The target is a plasmid stabilization protein from Bacteroidota.

Target sequence: MAYKVVIEPDAQTDIDKAFEYYLSITDNAKVITNLYDDIEQAYNALKLNPFYQVRSKQYKALPLKHFPFLLFFEVLEKQRVVKILALFNTSQNPEKYP

Starting minibinder: MTKEEIEKRANKFKEKIEKILKKKSKISEKELRKFIKELLKEYLFFLQLQGSQDANEEEEALAKKYLKDIVEAQEELEKVLKEKKQ

Structure prediction before any mutation:
């Protein structure tokens, strides 16, 4: 049974910033297309089963396929809703992760 | 949202895409980057619509088609953006 996946405002802002960054540093359309694909794949994975997408017991996080980002989320089991909360750059020091 | 409302929104946005692409080199880089942000907003809207528990198979297929259209438009706009940097 599928989950409803909602992208929260802070996560939308993070996603906007990621797109702006890559648009500013590359002319390669494949990079931007891959970013769209990674977001769609992450969204669909959470829709099907958010519990396989947990990075650790402390964090509910899903890595993007082509980019050094972690997608942080929470699961509201009673409502069967997944809230995407943030997109965090993993190329930074792991100790800065939420 | 009904099928008719989804089609109406997508058609209106597709017309905007076509107008932007007709401008080609006449569009400023600033305006182009602003429209690329609008594409992302529409993409995330239709992505979440595709995943709605209320959507039937036809509504999901329609949303998926428009997601593909948005990605294709992004590719065309990036070609225009590249030309402006020359």

Every structure and outcome here is a computed prediction, and none has been confirmed by experiment.

We begin with L to I at position 44, in the binder's second helix, where the leucine only grazes the target's I7, Q12 and I39. The predicted interface is worse than that of the template, our best design so far. Isoleucine does pack against I7 and Q12, so the contacts offer little explanation, though its branching near the backbone may suit this helix less well.

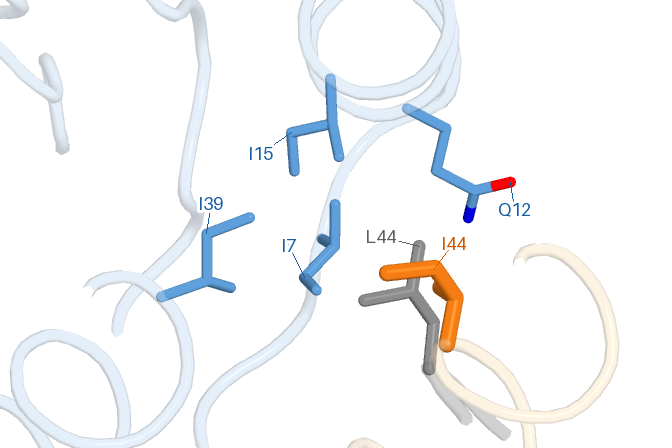
L to I at position 44 near the target's I7, Q12, I15 and I39, with the old side chain gray, the new one orange and target residues blue. Dashes in these pictures mark polar contacts in a single prediction; only those that persist from model to model count as bonds in the text.

Now take Q to M at position 74, in the third helix. The glutamine rests against the target's I32 and Y36 and hydrogen-bonds to Y36. This mutant's predicted engagement with the target fades. Methionine packs on T33 and Y36 but cannot keep that bond, and the pose shifts: the binder's L40 leaves the target's I15 and D16, and its E29 approaches the like-charged D27. Glutamine's polar tip may help hold the binder in register.

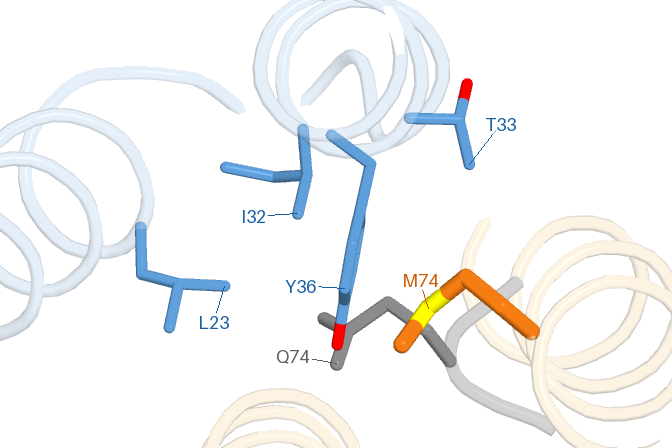
Q to M at position 74, with the target's L23, I32, T33 and Y36.

Back in the second helix, we have L to Y at position 47, where leucine lies against the target's E40 and Y43. Predicted binding deteriorates sharply. The mutant has no reliable placement on the target, so we can only suspect that the ring is too bulky here.

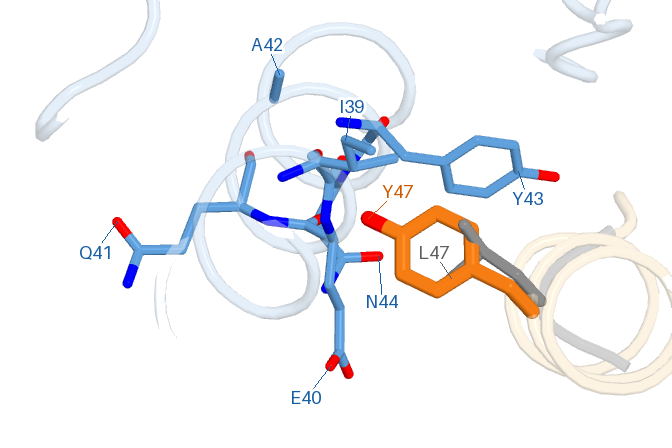
L to Y at position 47, overlaid on the template's pose, with the target's E40, Y43 and N44.

Next is E to Y at position 75, whose glutamate hydrogen-bonds to the target's T33. The substitution leaves predicted affinity about where it was. Tyrosine lies against A29 and T33, apparently trading a hydrogen bond for packing of similar worth. The template keeps its glutamate.

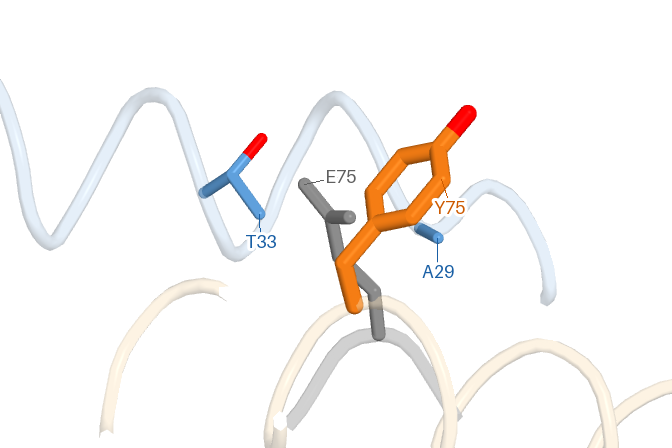
E to Y at position 75, with the target's A29 and T33.

Further along that helix comes K to R at position 82, where lysine leans on the target's D27. We expect this mutant to bind about as strongly as the template. Arginine keeps the contact and adds a salt bridge to D27, yet either positive side chain seems to serve. Lysine stays.

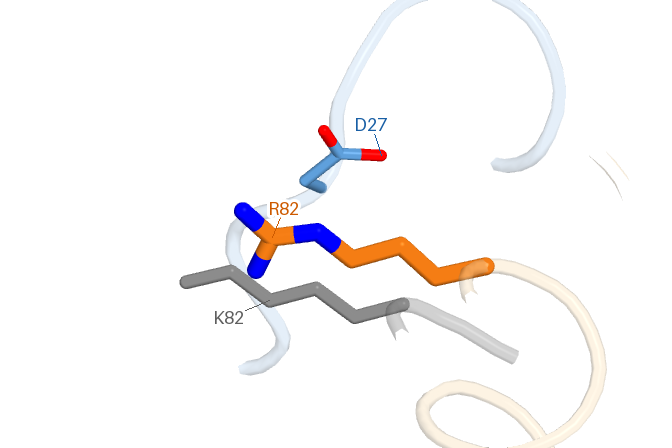
K to R at position 82, with the target's D27.

Consider E to V at position 78. This glutamate sits against the target's L23, A29 and I32. The predicted interface is far better, and the mutant becomes our template. Valine packs on A29 and I32, while the binder's E75 goes from hydrogen-bonding with T33 to packing against it. The likely reason for the gain is that this patch is nonpolar: covering it with a carboxylate costs favorable contact with water, a price valine does not pay.

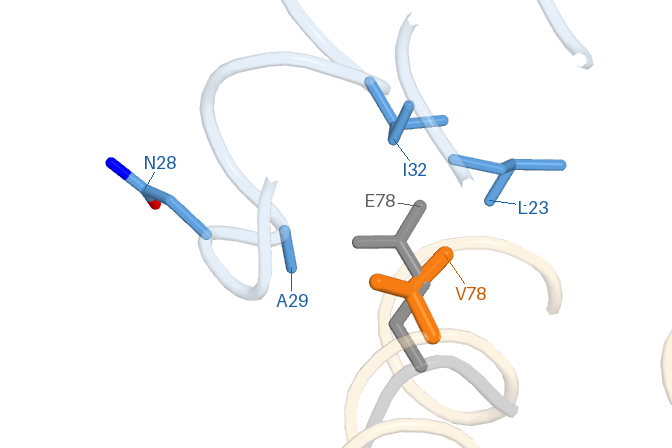
E to V at position 78, with the target's L23, A29 and I32.

Here are four substitutions together: L to N at position 39, L to Q at 44, L to E at 47 and Q to W at 53. In the template, L44 packs on the target's I7 and I15, and L47 on Y43. The binder's L39 just brushes Y36, and its loop residue Q53 brushes A2, K4 and R80. Predicted engagement falls steeply, and no dependable pose emerges. Making three leucines polar plausibly strips away hydrophobic packing, but we cannot single out one substitution.

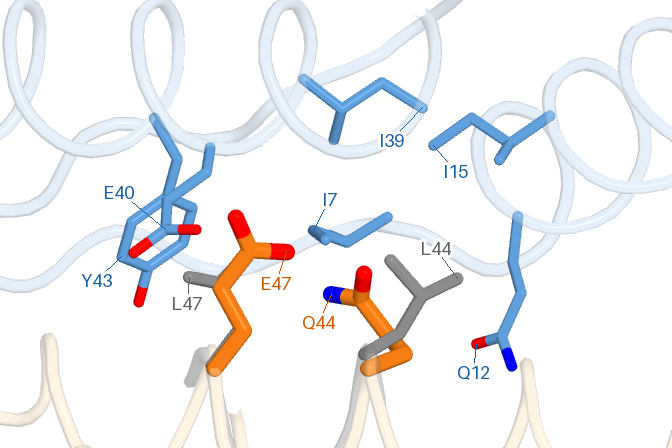
L to Q at position 44 and L to E at 47, overlaid on the template's pose, with the target's I7, I15, E40 and Y43.

We turn to Y to F at binder position 43, where tyrosine packs on the target's Y36 and hydrogen-bonds to E40. Binding probably persists almost unchanged. Phenylalanine gives up the bond but still meets Y36, suggesting that the ring matters more than the hydroxyl. The template is unchanged.

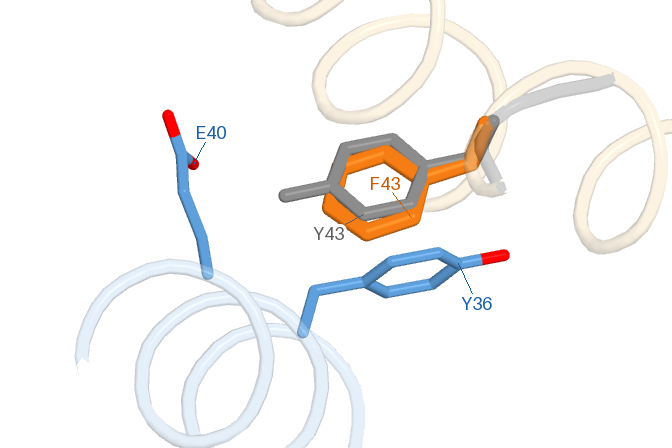
Y to F at position 43, with the target's Y36 and E40.

This mutant combines K to E at position 37, L to F at 40, L to Y at 44 and L to A at 47. K37 forms a salt bridge with the target's E20. L40 nestles among I15, D16, F19 and Y36, L44 meets I7 and I15, and L47 meets Y43. Together, the substitutions greatly decrease predicted affinity, leaving no trustworthy pose. Charge repulsion, crowding by two rings and lost packing at 47 could all contribute.

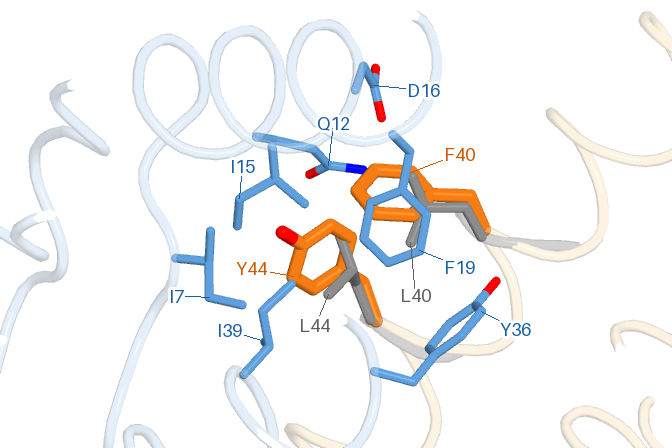
L to F at position 40 and L to Y at 44, overlaid on the template's pose, with the target's I7, I15, F19 and Y36.

Now a single substitution, L to K at position 40, replaces the leucine that touches the target's I15, D16, F19 and Y36. The mutant is predicted to bind less strongly. Lysine makes salt bridges to D16 and E20 and still touches F19, but it leaves I15 and Y36, and the binder's L44 also loses I15. The new charge pairs apparently fail to repay the packing lost around them.

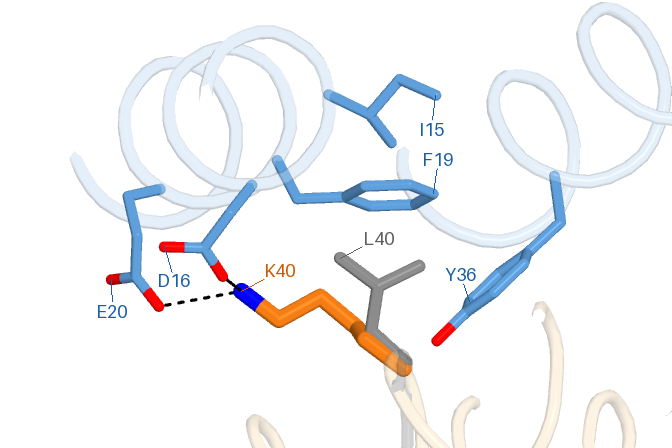
L to K at position 40, with the target's I15, D16, F19, E20 and Y36.

One helical turn away is L to H at position 44, where leucine covers the target's I7 and I15. The predicted interface is far worse than the template's. Histidine keeps I15 and hydrogen-bonds to D16, but abandons I7, while the binder's L40 loses I15 and D16. A flat, polar ring probably fits this nonpolar spot poorly and unsettles its neighbors.

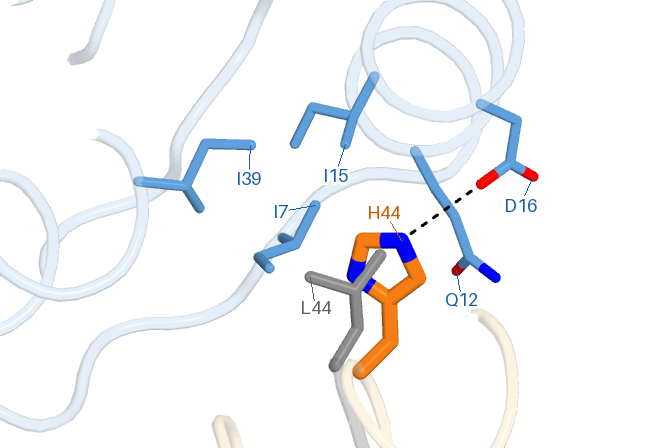
L to H at position 44, with the target's I7, Q12, I15 and D16.

Near the binder's C terminus, we have K to N at position 85. The lysine forms a salt bridge with the target's D27 and a hydrogen bond to the backbone of L23. Predicted engagement remains roughly steady, and we keep the template. Asparagine makes no lasting target contact, so the lysine's bonds look dispensable.

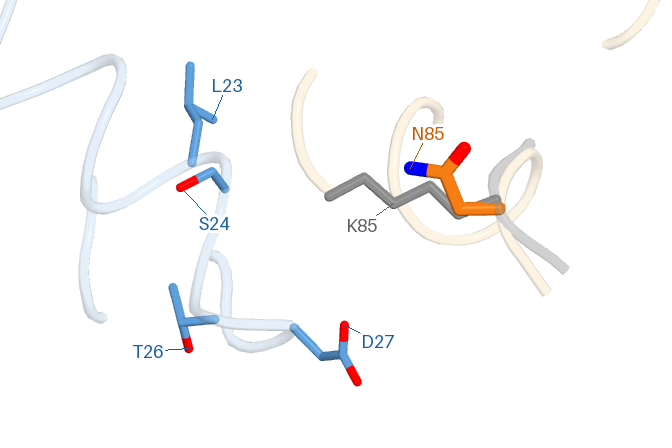
K to N at position 85, with the target's L23, S24, T26 and D27.

At the same site, K to S at position 85 replaces that lysine, with its bonds to the target's L23 and D27. Binding probably improves, and this becomes the template. Serine has no persistent contact either, but the binder's V78 and L81 now pack on L23, and its K79 on A29. A small residue may let the helix settle closer, although asparagine also brought V78 onto L23 without a gain, so the explanation is incomplete.

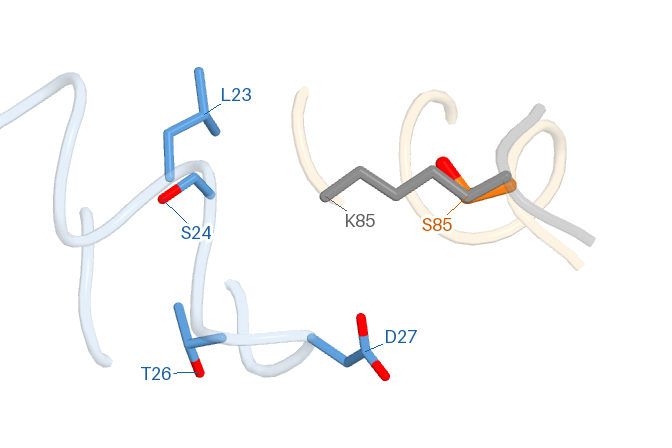
K to S at position 85, with the target's L23, S24, T26 and D27.

Next comes K to E at position 82, where lysine rests on the target's D27. The substitution greatly decreases predicted affinity. Glutamate lies against D27 and A29, and further up the helix the binder's V71 loses T33 and Y36. Repulsion between the two carboxylates is the likely cause, consistent with positively charged arginine being tolerated.

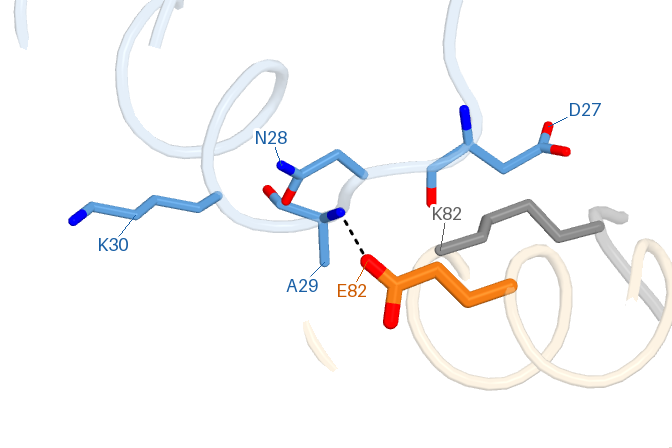
K to E at position 82, with the target's D27, N28, A29 and K30.

Let us take L to R at position 40, Q to I at 50, V to L at 71 and K to E at 79. L40 touches the target's I15, D16, F19 and Y36, and Q50 hydrogen-bonds to N44. V71 packs on T33 and Y36, and K79 on A29. We expect about equally strong binding, so the template stands. Arginine bridges to D16 and E20 and, unlike lysine, retains Y36 as well as F19. Meanwhile the binder's K37 loses E20, I50 has no stable partner, L71 keeps only Y36, and E79 scarcely reaches A29. Gains and losses may cancel, but we cannot separate them.

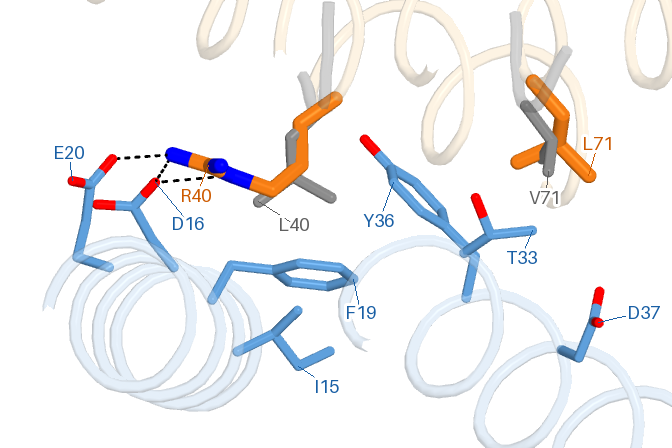
L to R at position 40 and V to L at 71, with the target's D16, F19, E20, T33 and Y36.

Now we combine E to N at position 7, K to M at 37, K to N at 41 and Y to F at 43. E7, in the first helix, makes no regular target contact. K37 packs on and pairs with the target's E20, K41 grazes D16, and the binder's Y43 packs on Y36 and bonds to E40. The predicted interface is better, and all four substitutions enter the template. M37 spreads across D16, F19 and E20, N41 hydrogen-bonds to Q12, and F43 packs on Y36 and E40, while N7 stays clear of the target. Broader packing and the new bond may help. Only the phenylalanine has been tried alone, and it was neutral in an earlier template.

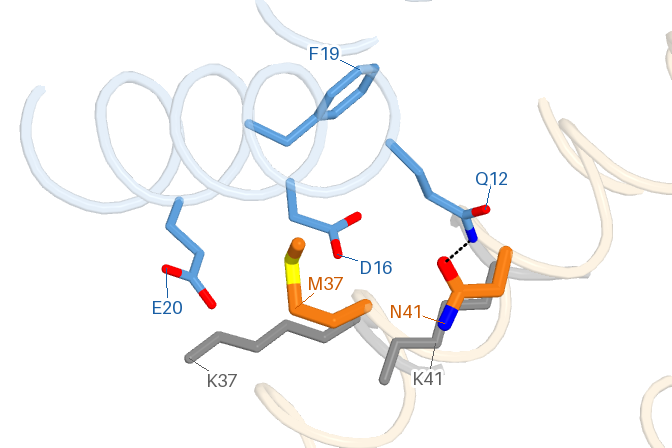
K to M at position 37 and K to N at 41, with the target's Q12, D16, F19 and E20.

Consider L to V at position 40, again replacing the leucine among the target's I15, D16, F19 and Y36. Predicted engagement holds about steady, and leucine stays. Valine reaches only F19, so the contacts alone do not explain this tolerance. Perhaps it is enough here to remain nonpolar, with the binder's M37 now also covering F19.

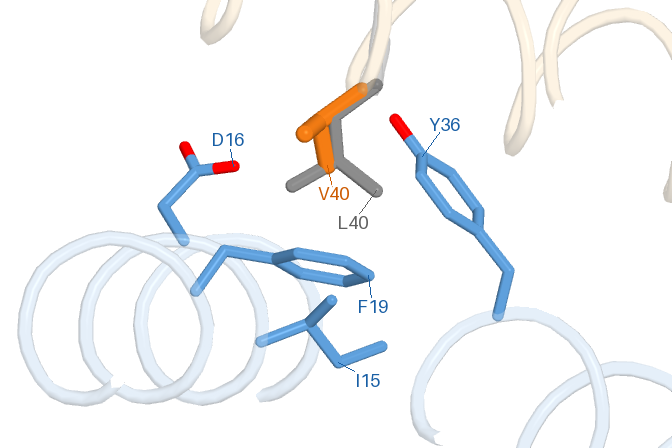
L to V at position 40, with the target's I15, D16, F19 and Y36.

Here we have N to G at position 41, L to F at 44, L to K at 47 and K to A at 82. N41 bonds to the target's Q12, L44 packs on I7, Q12 and I15, and L47 on E40 and Y43. K82 touches D27 and bonds to the backbone of L23 and T26. Predicted binding deteriorates severely, with no credible pose. Glycine may loosen the helix, the leucine replacements may fit badly, and alanine cannot make the lysine's bonds, but their shares are unknown.

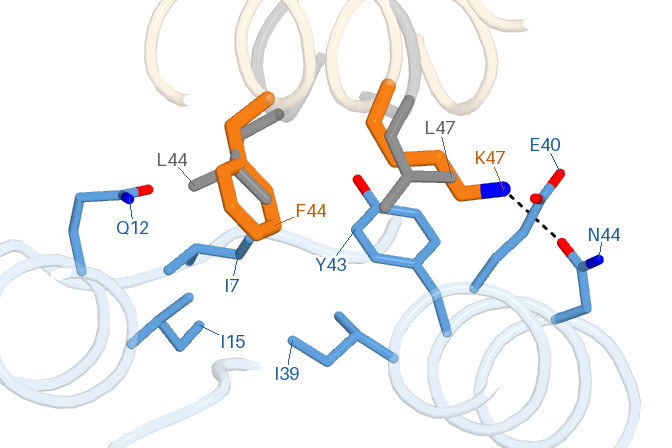
L to F at position 44 and L to K at 47, overlaid on the template's pose, with the target's I7, I15, E40 and Y43.

Our best design therefore carries E to N at position 7, K to M at 37, K to N at 41, Y to F at 43, E to V at 78 and K to S at 85. Its interface is confidently predicted and ranks far above the starting design's.

Final sequence: MTKEEINKRANKFKEKIEKILKKKSKISEKELRKFIMELLNEFLFFLQLQGSQDANEEEEALAKKYLKDIVEAQEELVKVLKEKSQ

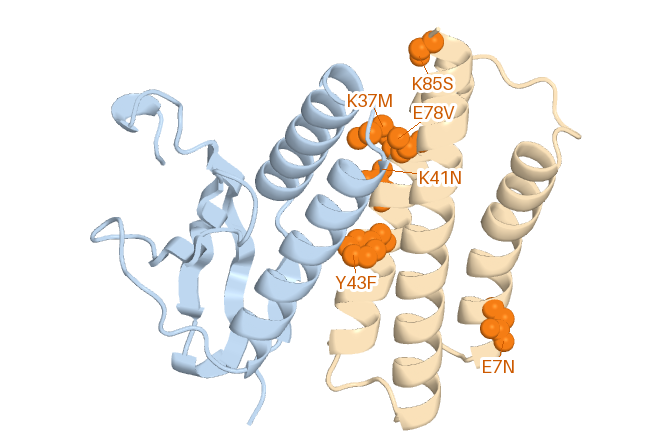
The final complex, with the target pale blue, the binder pale orange and side chains that differ from the start as orange spheres.

So what does this target want? The predictions favor two binder helices presenting mostly nonpolar side chains. On the second helix, they favor leucine at 44, against the target's I7 and I15, and at 47, against E40 and Y43. Position 40, over F19, takes leucine or valine, and 43 accepts either tyrosine or phenylalanine against Y36. Methionine at 37 and asparagine at 41 have support only as part of a group. The binder's Q48, which bonds to the backbone of I7, is never varied.

On the third helix, the clearest gain comes from a small hydrophobic residue at 78, facing the target's L23, A29 and I32. The predictions also favor glutamine at 74 to bond with Y36, a positive side chain at 82 beside D27, and serine at 85.

They disfavor acids at 78 and 82, lysine at 40, isoleucine or histidine at 44, and tyrosine at 47. Extra salt bridges bring no predicted gain in these mutants, so the priority is to cover the target's nonpolar patches with side chains that fit.